Researcher: The target is DNA recombination-mediator protein A from Bacteroidota, possibly a single domain of it: MILGITGHQDLKSFNLDWIKFTVNNFLKENDIIKGLSSLAIGSDQLFCRQLIKKNIPYDVIIPCDNYISTFKTLKDSESFLGLLNMSKGIYTLNFDKPSESAFYSAGIEIVNKASVIIAIWDGKPAKGLGGTGDIVKIALQQKKSVYHINPVNEQSKYLISP

The starting minibinder is: MKIYATVTAGEGGQTFDLLINYIYKQKKTEIAVFDASDPDNEDNSLQGSINDKGKVKVYSKPPSLSEDVAKEIVREAKKIIEEAEQ

The two are predicted to dock like this:
């Protein structure tokens, strides 16, 4: 299983221990060859930290040149670089700078390369281009398995492909 | 990688105590610079790049810095990175 991540960047209002526990149980119950992430703050980095705890390798999809510039505090910049340095492979998309199109294309690339997607997602439609709901929709349209971790109601299940 | 350094820049020779993060790839160094006295203030970060030909770009900077001073800091940060990589 090649496992990709999509999910919310802002997890502050949720039970993080439940999210971490739920991710950890999924990793325990499945044979994961590697993870795929863009290392965005929130869900992406939470996911990769659980992979490290399980000694599971991951590759990073960098959406664009100068992606480090999106991490505007020392704390966020160091967290990104630390997780990037622990990755096993890095693939950079051909975008000159951070943009919604670059981030959307990175999400699509993760879906294309993964066999299963974890979505840490409130279940609501995306408010802008390339939000978690858009990536989940694309994954289901491509017949990929999506494991929905819903932090609002603390439920998790595979979504049914239409 | 993070580096702590003091940089002098600007017409008056202003001193900056900086924390420098960087990544090198595809013949370009992407550089994130933070004020060591207030490193988690988003308004004070300087985000730029410099390629192997010396072309400097600034993507964001503190409002108090001119574009020219910000570019100077990126060039000085690159020199510090090169010394650390020796």
């Amino acid at each position: 299983m090649i496992l990709g991540i999509t999910g919310h960047q802002d997890l502050k209002s949720f039970n993080l221990d439940w999210i971490k526990f739920t991710v950890n149980n999924f990793l325990k119950e499945n044979d994961i060859i590697k993870g795929l992430s863009s290392l965005a703050i929130g869900s992406d980095q939470l996911f990769c930290r659980q992979l490290i705890k399980k000694n599971i390798p991951y590759d990073v999809i960098i959406p664009c040149d100068n992606y480090i510039s999106t991490f505007k505090t020392l704390k966020d910049s160091e967290s990104f670089l630390g997780l990037l340095n622990m990755s096993k492979g890095i693939y950079t998309l051909n975008f000159d700078k951070p943009s919604e199109s670059a981030f959307y294309s990175a999400g699509i690339e993760i879906v294309n390369k993964a066999s299963v997607i974890i979505a840490i997602w409130d279940g609501k439609p995306a408010k802008g281009l390339g939000g978690t709901g858009d990536i989940v929709k694309i994954a289901l349209q491509q017949k990929k398995s999506v494991y929905h971790i819903n932090p609002v109601n603390e439920q998790s299940k595979y979504l049914i492909s239409p | 990688m993070k580096i702590y350094a003091t940089v002098t820049a600007g017409e008056g020779g202003q001193t900056f105590d900086l924390l420098i993060n960087y990544i090198y790839k595809q013949k370009k160094t992407e550089i994130a610079v933070f004020d060591a006295s207030d490193p988690d203030n988003e308004d004070n970060s300087l985000q730029g790049s410099i390629n192997d030909k010396g072309k400097v770009k600034v993507y964001s900077k503190p409002p108090s810095l001119s574009e020219d001073v910000a570019k100077e800091i990126v060039r000085e940060a690159k020199k510090i990175i090169e010394e650390a990589e020796q």

Modeller: All the structures and binding outcomes we discuss are computed predictions, not measurements.

Researcher: The first design has proline in place of Glu42, a binder loop residue resting against the target's Lys72 and Thr73. What happens?

Modeller: Predicted binding is essentially unchanged, and the starting design remains the incumbent. Proline keeps both contacts, and the binder's Ser45 now leans on Lys72. The negative charge seems dispensable here.

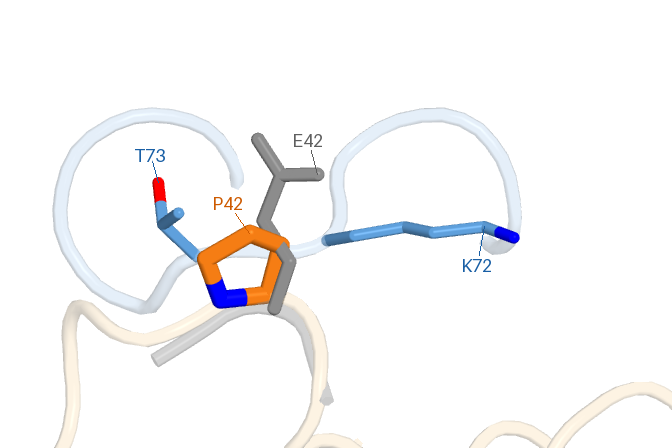
Proline in place of Glu42 beside target Lys72 and Thr73, with the old side chain gray, the new one orange and target residues blue. Here and below, any dashes link polar atoms that lie close in one sampled model; the text counts only contacts that most of the models share.

Researcher: What about glutamate in place of Ile23 and lysine in place of Phe34? Both are strand residues: Ile23 touches the target's Ile68 and Leu81, and Phe34 its Thr73, Leu74 and Ser77.

Modeller: Predicted affinity falls steeply, and no reliable binding arrangement emerges. Putting charges against largely nonpolar surfaces probably costs too much, since they must shed water, though either could be responsible.

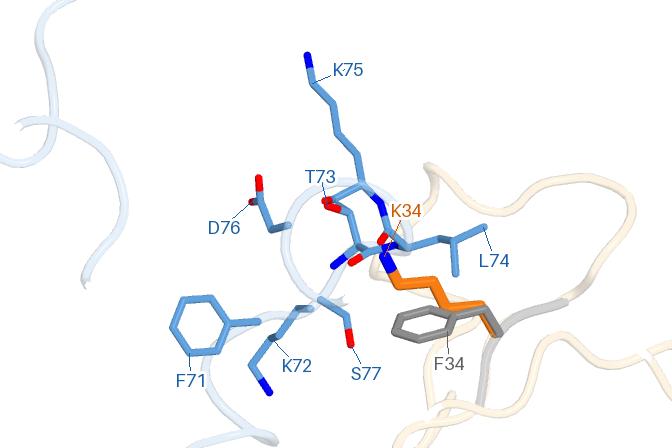
Lysine in place of Phe34, overlaid on the earlier pose, with target Phe71 through Ser77.

Researcher: Suppose we take leucine in place of Phe34, leucine in place of Asn41 and arginine in place of Glu42. Asn41 only grazes the target's Lys72.

Modeller: That comes out far behind in the prediction, with the binder's placement uncertain. Leucine may cover less surface than the ring, and arginine could repel the target's Lys72, but the effects cannot be separated.

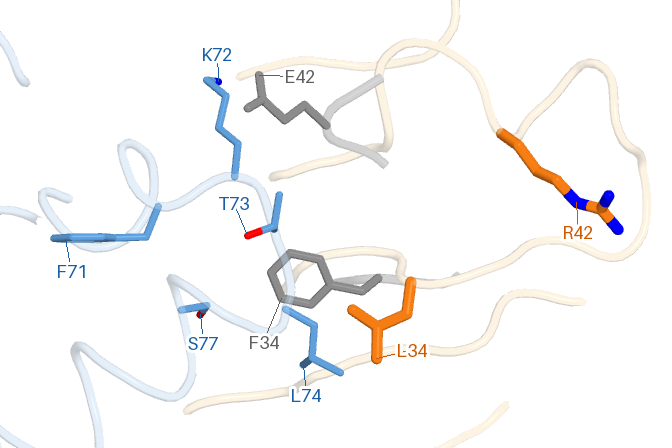
Leucine in place of Phe34 and arginine in place of Glu42, overlaid on the earlier pose, near target Lys72, Thr73 and Leu74.

Researcher: And leucine in place of Phe34 with phenylalanine in place of Asp40? That loop aspartate touches the target's Thr73 and hydrogen-bonds to the backbone of Leu74 and Lys75.

Modeller: The pair is predicted to be very damaging, leaving no trustworthy complex. Phenylalanine's side chain cannot make those hydrogen bonds, which may compound the loss of the ring at 34.

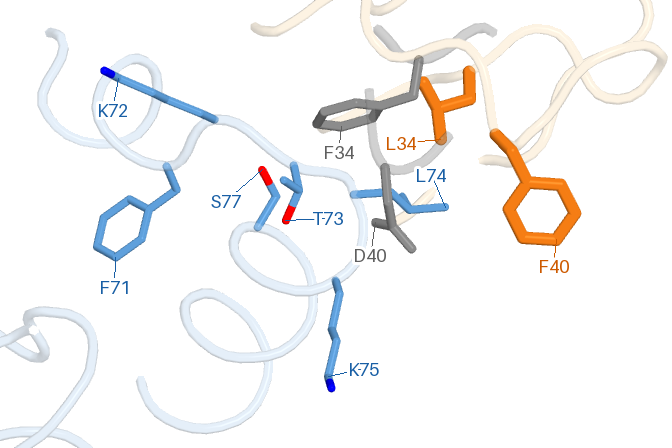
Leucine in place of Phe34 and phenylalanine in place of Asp40, near target Thr73, Leu74 and Lys75.

Researcher: How does aspartate in place of Glu42 fare alone, by the target's Lys72 and Thr73?

Modeller: Predicted binding is greatly reduced, and the pose becomes unreliable. Glutamate and proline both offer more nonpolar carbon to rest on the target, which might matter more than charge, but the contacts hardly explain so large a drop.

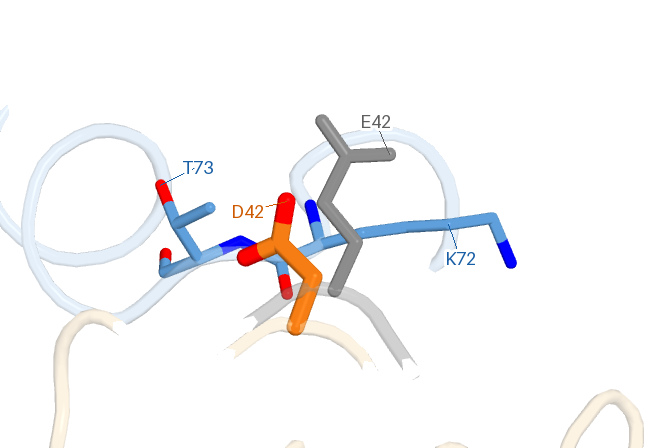
Aspartate in place of Glu42, overlaid on the earlier pose, beside target Lys72 and Thr73.

Researcher: Next is isoleucine in place of Ala32, which meets the target's Ile68, plus lysine in place of Asn41, at the fringe of the target's Lys72.

Modeller: This design lands far behind in the prediction, without a dependable pose. Isoleucine may crowd a snug spot, or the two lysines may repel each other.

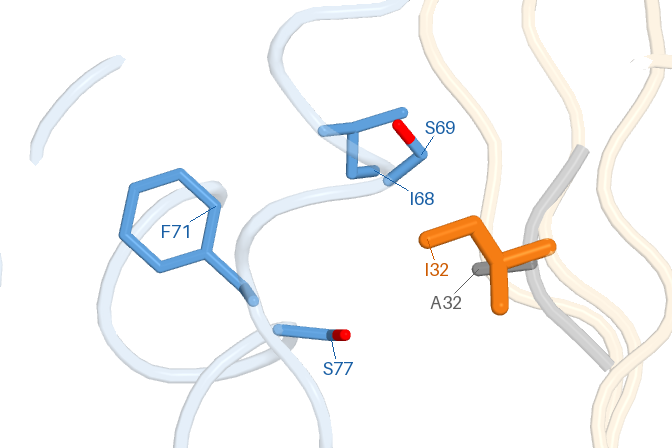
Isoleucine in place of Ala32, near target Ile68, Ser69, Phe71 and Ser77.

Researcher: What of serine in place of Ile23, glutamate in place of Phe34 and asparagine in place of Asp40? Together the originals cover the target's Ile68, Leu81, Thr73 to Lys75, and Ser77.

Modeller: Predicted affinity falls sharply, and the binder finds no convincing position. Stripping hydrophobic side chains from both strand sites is a plausible cause, though the loop substitution may contribute.

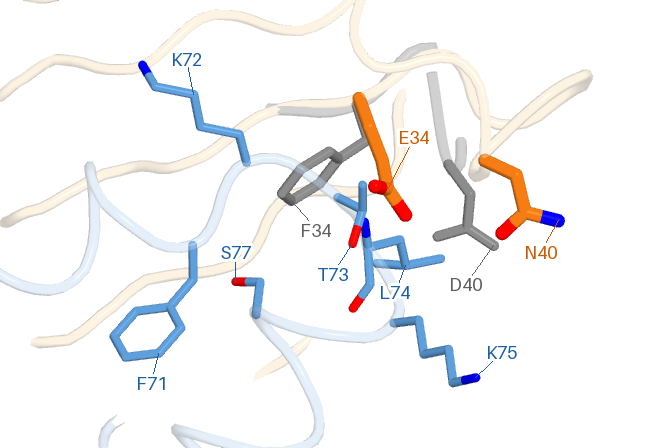
Glutamate in place of Phe34 and asparagine in place of Asp40, overlaid on the earlier pose, near target Thr73, Leu74 and Ser77.

Researcher: Now tryptophan in place of Glu30. This strand glutamate touches the target's Asn66 and hydrogen-bonds to its backbone, close to Asp65.

Modeller: Predicted binding is improved, making this the incumbent. The binder shifts: Trp30 lies against the target's Leu84, Ile23 gains Leu84 and Asn85, and Asn21 moves from Leu81 to Glu78. The binder's Lys28 loses its salt bridge to Asp65, and Ala32 leaves Ile68. Removing repulsion from Asp65 and covering a leucine with a large ring probably outweigh those losses.

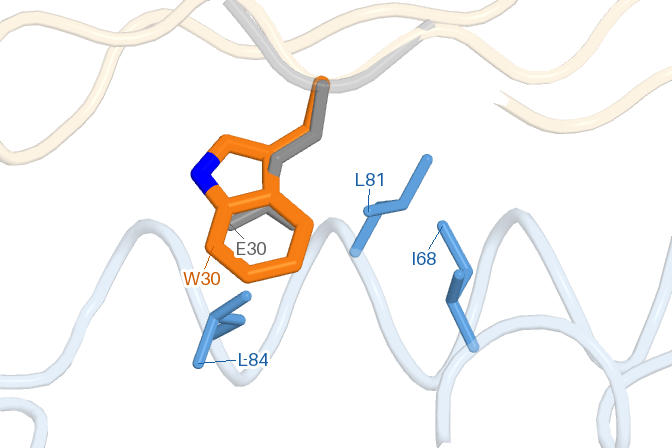
Tryptophan in place of Glu30, with the old binder overlaid on the new pose, near target Ile68, Leu81 and Leu84.

Researcher: Building on that, consider valine in place of Phe34 and asparagine in place of Gln47. Phe34 keeps its earlier partners, while Gln47 now touches the target's Ile68 and hydrogen-bonds to the backbone of Ile68 and Phe71.

Modeller: The combination is predicted to be strongly damaging. Valine reaches only Leu74, and asparagine touches Ile68 without the hydrogen bonds. The binder's Asn21 and Gln26 also lose hydrogen bonds, to the target's Ser77 and Ile90. Both replacements may be too short.

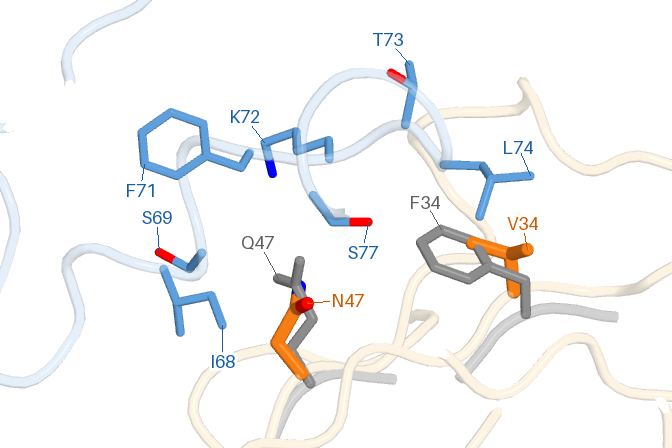
Asparagine in place of Gln47 and valine in place of Phe34, near target Ile68, Phe71 and Leu74.

Researcher: Take glutamate in place of Leu19, proline in place of Lys25 and alanine in place of Glu42. On the target, Leu19 touches Leu74, and Glu42 touches Lys72 and Thr73. Lys25 meets Asn85 and Ile90 and hydrogen-bonds to the backbone of Asn85 and Ser87.

Modeller: Predicted binding is drastically reduced, with no clear docking position. Proline cannot supply lysine's hydrogen bonds and tends to disrupt strands, while glutamate suits a leucine partner poorly. Any of the substitutions could matter.

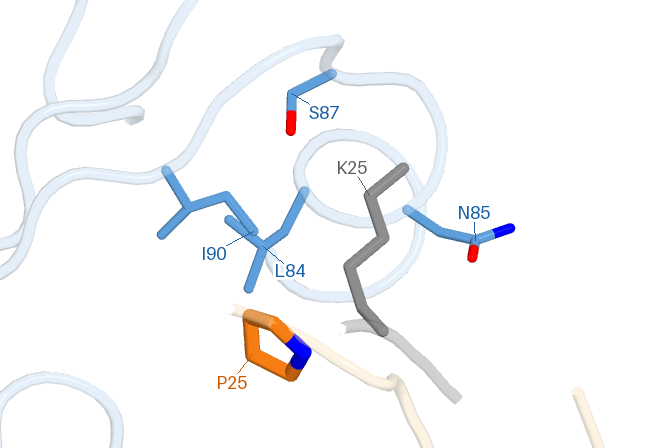
Proline in place of Lys25, near target Leu84, Asn85, Ser87 and Ile90.

Researcher: What about leucine in place of Lys25, methionine in place of Phe34 and arginine in place of Tyr59? The first two have the partners we just covered. Tyr59 lies across the target's Asp65, Asn66 and Ile68, with a backbone hydrogen bond to Asn66.

Modeller: It trails far behind in the prediction, and its pose is unresolved. Losing two aromatic faces and lysine's hydrogen-bonding tip may be too much at once.

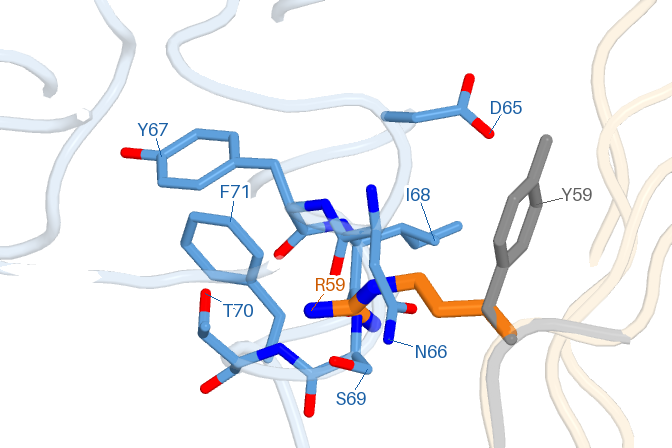
Arginine in place of Tyr59, overlaid on the earlier pose, with target Asp65 through Phe71.

Researcher: Then glutamine in place of Ala32, methionine in place of Phe34 and methionine in place of Pro39? Ala32 now just brushes the target's Ser77 and Leu81, and Pro39 its Leu74.

Modeller: Predicted affinity falls a long way. Gln32 hydrogen-bonds to Ser77, but Met34 holds only Leu74, and Met39 adds little. Although the binder's Lys57 gains the target's Asp65, its Lys2, Leu19 and Asn21 lose contacts with Glu78, Leu74 and Ser77, respectively. The new hydrogen bond apparently cannot repay the looser fit.

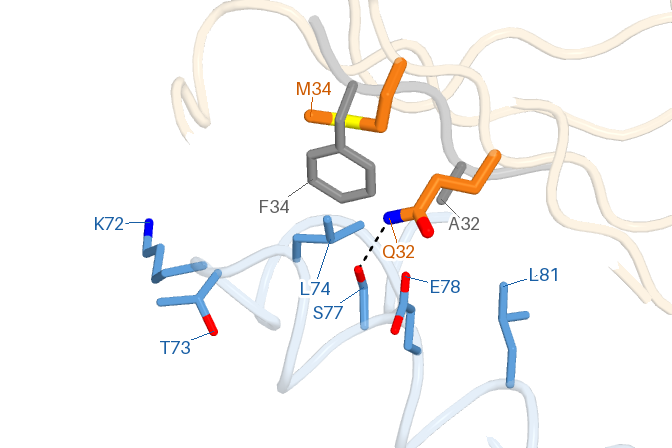
Methionine in place of Phe34 and glutamine in place of Ala32, near target Leu74, Ser77 and Leu81.

Researcher: And isoleucine in place of Ala32 by itself, given alanine's faint contact with the target's Ser77 and Leu81?

Modeller: That is predicted to be highly damaging. Isoleucine reaches the target's Ile68, Ser77 and Leu81, yet the binder's Asn21 loses Glu78 and its Glu42 loses Thr73. Extra bulk here may prop the surfaces apart, so a local gain can cost contacts elsewhere.

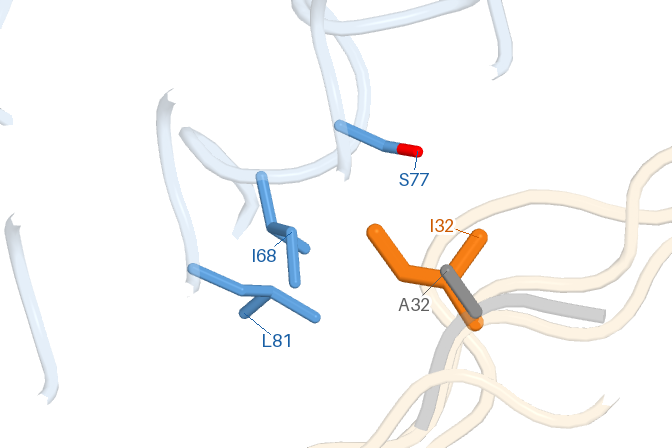
Isoleucine in place of Ala32, beside target Ile68, Ser77 and Leu81.

Researcher: How about asparagine in place of Gln47 with phenylalanine in place of Tyr59? The originals both touch the target's Ile68 and make hydrogen bonds nearby.

Modeller: The pair is predicted to be tolerated, and the incumbent stays. Asn47 touches the target's Ile68 and Ser69, while Phe59 keeps Asp65, Asn66 and Ile68. The hydrogen bonds at both positions disappear, so they seem expendable. That points to valine at 34 as the likelier problem in the earlier Asn47 design.

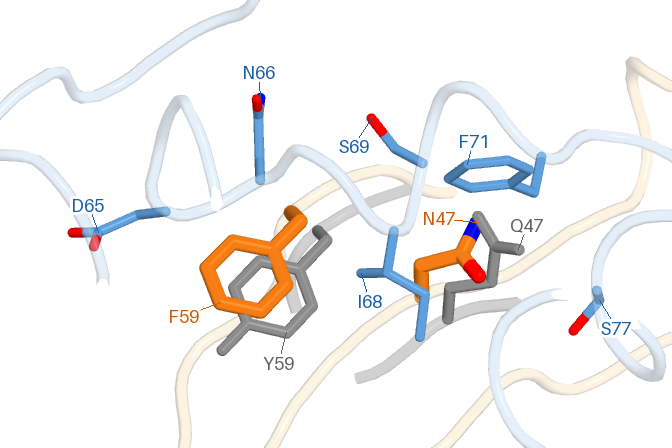
Phenylalanine in place of Tyr59 and asparagine in place of Gln47, near target Asp65, Asn66, Ile68 and Ser69.

Researcher: Next come glycine in place of Lys27, glutamate in place of Asp40 and leucine in place of Ser45. Lys27 sits in a loop without steady target contact, while Asp40 now only skims the target's Leu74, and Ser45 its Lys72.

Modeller: This comes out ahead in the prediction and becomes the incumbent. Leu45 settles against Lys72, neither Gly27 nor Glu40 makes steady contact, and the binder's Asn21 loses its hydrogen bond to the target's Ser77. Leucine may suit lysine's hydrocarbon stem, and glycine may ease the loop, but neither is tested alone.

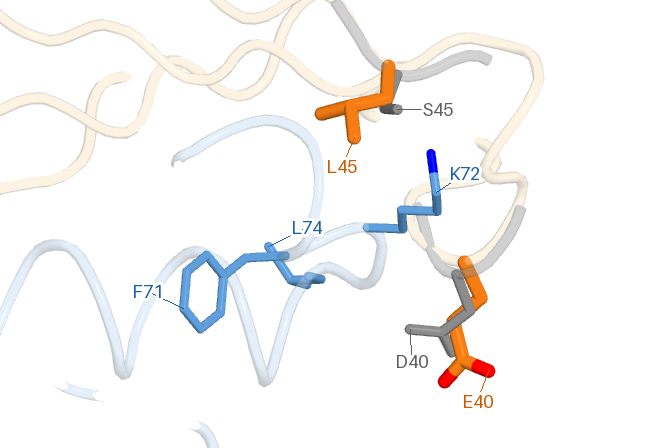
Leucine in place of Ser45 and glutamate in place of Asp40, near target Phe71, Lys72 and Leu74.

Researcher: What if we have leucine in place of Phe34 and tryptophan in place of Tyr59? The existing rings cover the target's Thr73, Leu74 and Ser77, and its Asp65, Asn66 and Ile68, respectively.

Modeller: Predicted binding is reduced. Trp59 keeps its neighbours but loses the backbone hydrogen bond, and Leu34 retains only Leu74. The binder's Lys25 gains contact with the target's Asn85, while Leu19 and Leu45 lose Leu74 and Lys72. Thinner coverage at 34 is a likely contributor.

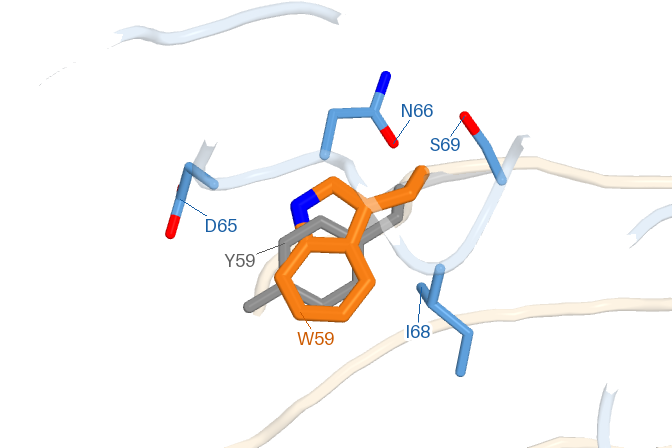
Tryptophan in place of Tyr59, near target Asp65, Asn66, Ile68 and Ser69.

Researcher: And leucine in place of Ile3 with valine in place of Asn21? Both are on strands: Ile3 has no steady target contact, and Asn21 touches the target's Glu78.

Modeller: Predicted affinity rises, so this takes over as the incumbent. Val21 keeps Glu78, and Leu3 stays off the interface. The binder's Asp43 now touches the target's Lys72, and its Asn44 hydrogen-bonds to that residue's backbone, while Leu45 loses contact. Valine favors strands and may steady this one, though the gain could come from either substitution.

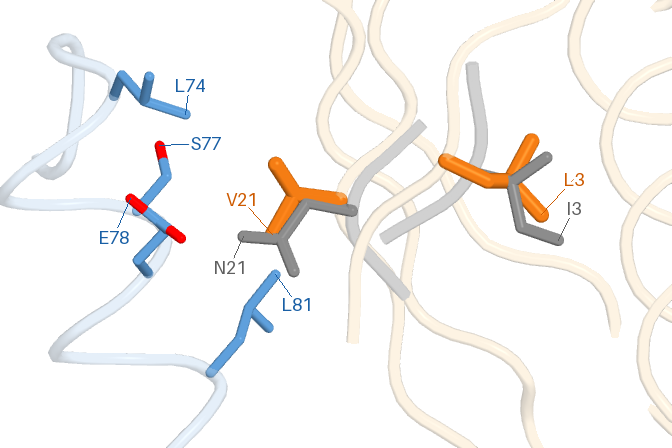
Valine in place of Asn21 and leucine in place of Ile3, with target Leu74, Ser77, Glu78 and Leu81.

Researcher: Consider tryptophan in place of Ile23 and arginine in place of Lys25. Ile23 nestles against the target's Leu81, Leu84 and Asn85. Lys25 touches its Ile90 and hydrogen-bonds to the backbone of Asn85 and Ser87.

Modeller: The design falls far behind in the prediction, with no credible pose. Both replacements are larger and may overfill a closely fitted site.

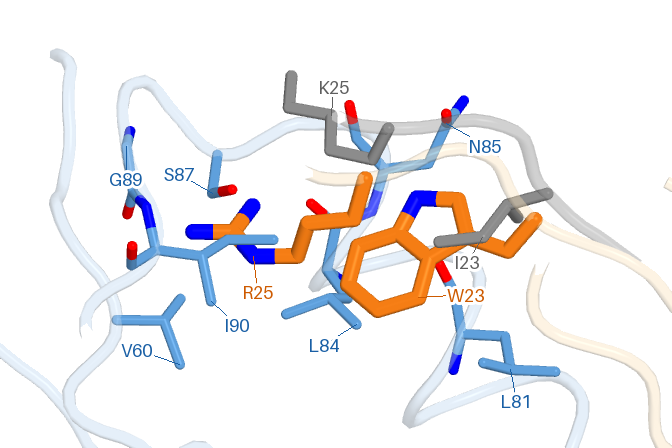
Arginine in place of Lys25 and tryptophan in place of Ile23, overlaid on the earlier pose, near target Leu81, Leu84, Asn85 and Ile90.

Researcher: Which design is best overall?

Modeller: The one carrying Leu3, Val21, Gly27, Trp30, Glu40 and Leu45, which is far ahead of the start in predicted binding and has a confidently modelled interface: MKLYATVTAGEGGQTFDLLIVYIYKQGKTWIAVFDASDPENEDNLLQGSINDKGKVKVYSKPPSLSEDVAKEIVREAKKIIEEAEQ

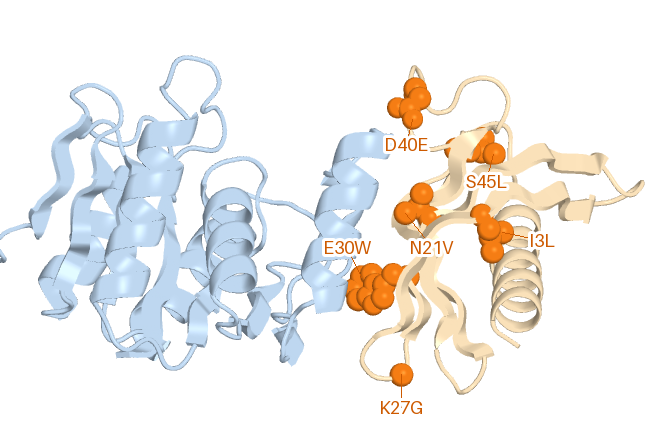
The final complex, with the target pale blue, the binder pale orange and side chains that differ from the start as orange spheres.

Researcher: So what does this target want from a binder?

Modeller: The predictions favor a fitted hydrophobic strand face: Trp30 and Ile23 over the target's Leu81 and Leu84, and Phe34 and Leu19 at its Leu74. Every design replacing Phe34 is predicted to bind less well, though all carry other substitutions. A ring at binder position 59, tyrosine or phenylalanine, suits the target's Asp65, Asn66 and Ile68.

Around that core, the favored design uses Lys25, Gln26, Asn44 and Gln47 to hydrogen-bond with the target's backbone, although asparagine can serve at 47 alongside Phe59. Its Lys2 and Lys57 form salt bridges with the target's Glu78 and Asp65. The predictions argue against bulk at binder position 32, aspartate at 42 and an acid at 30 near the target's Asp65, and less directly against charges at 19, 23 or 34 and enlarging 23 and 25 together.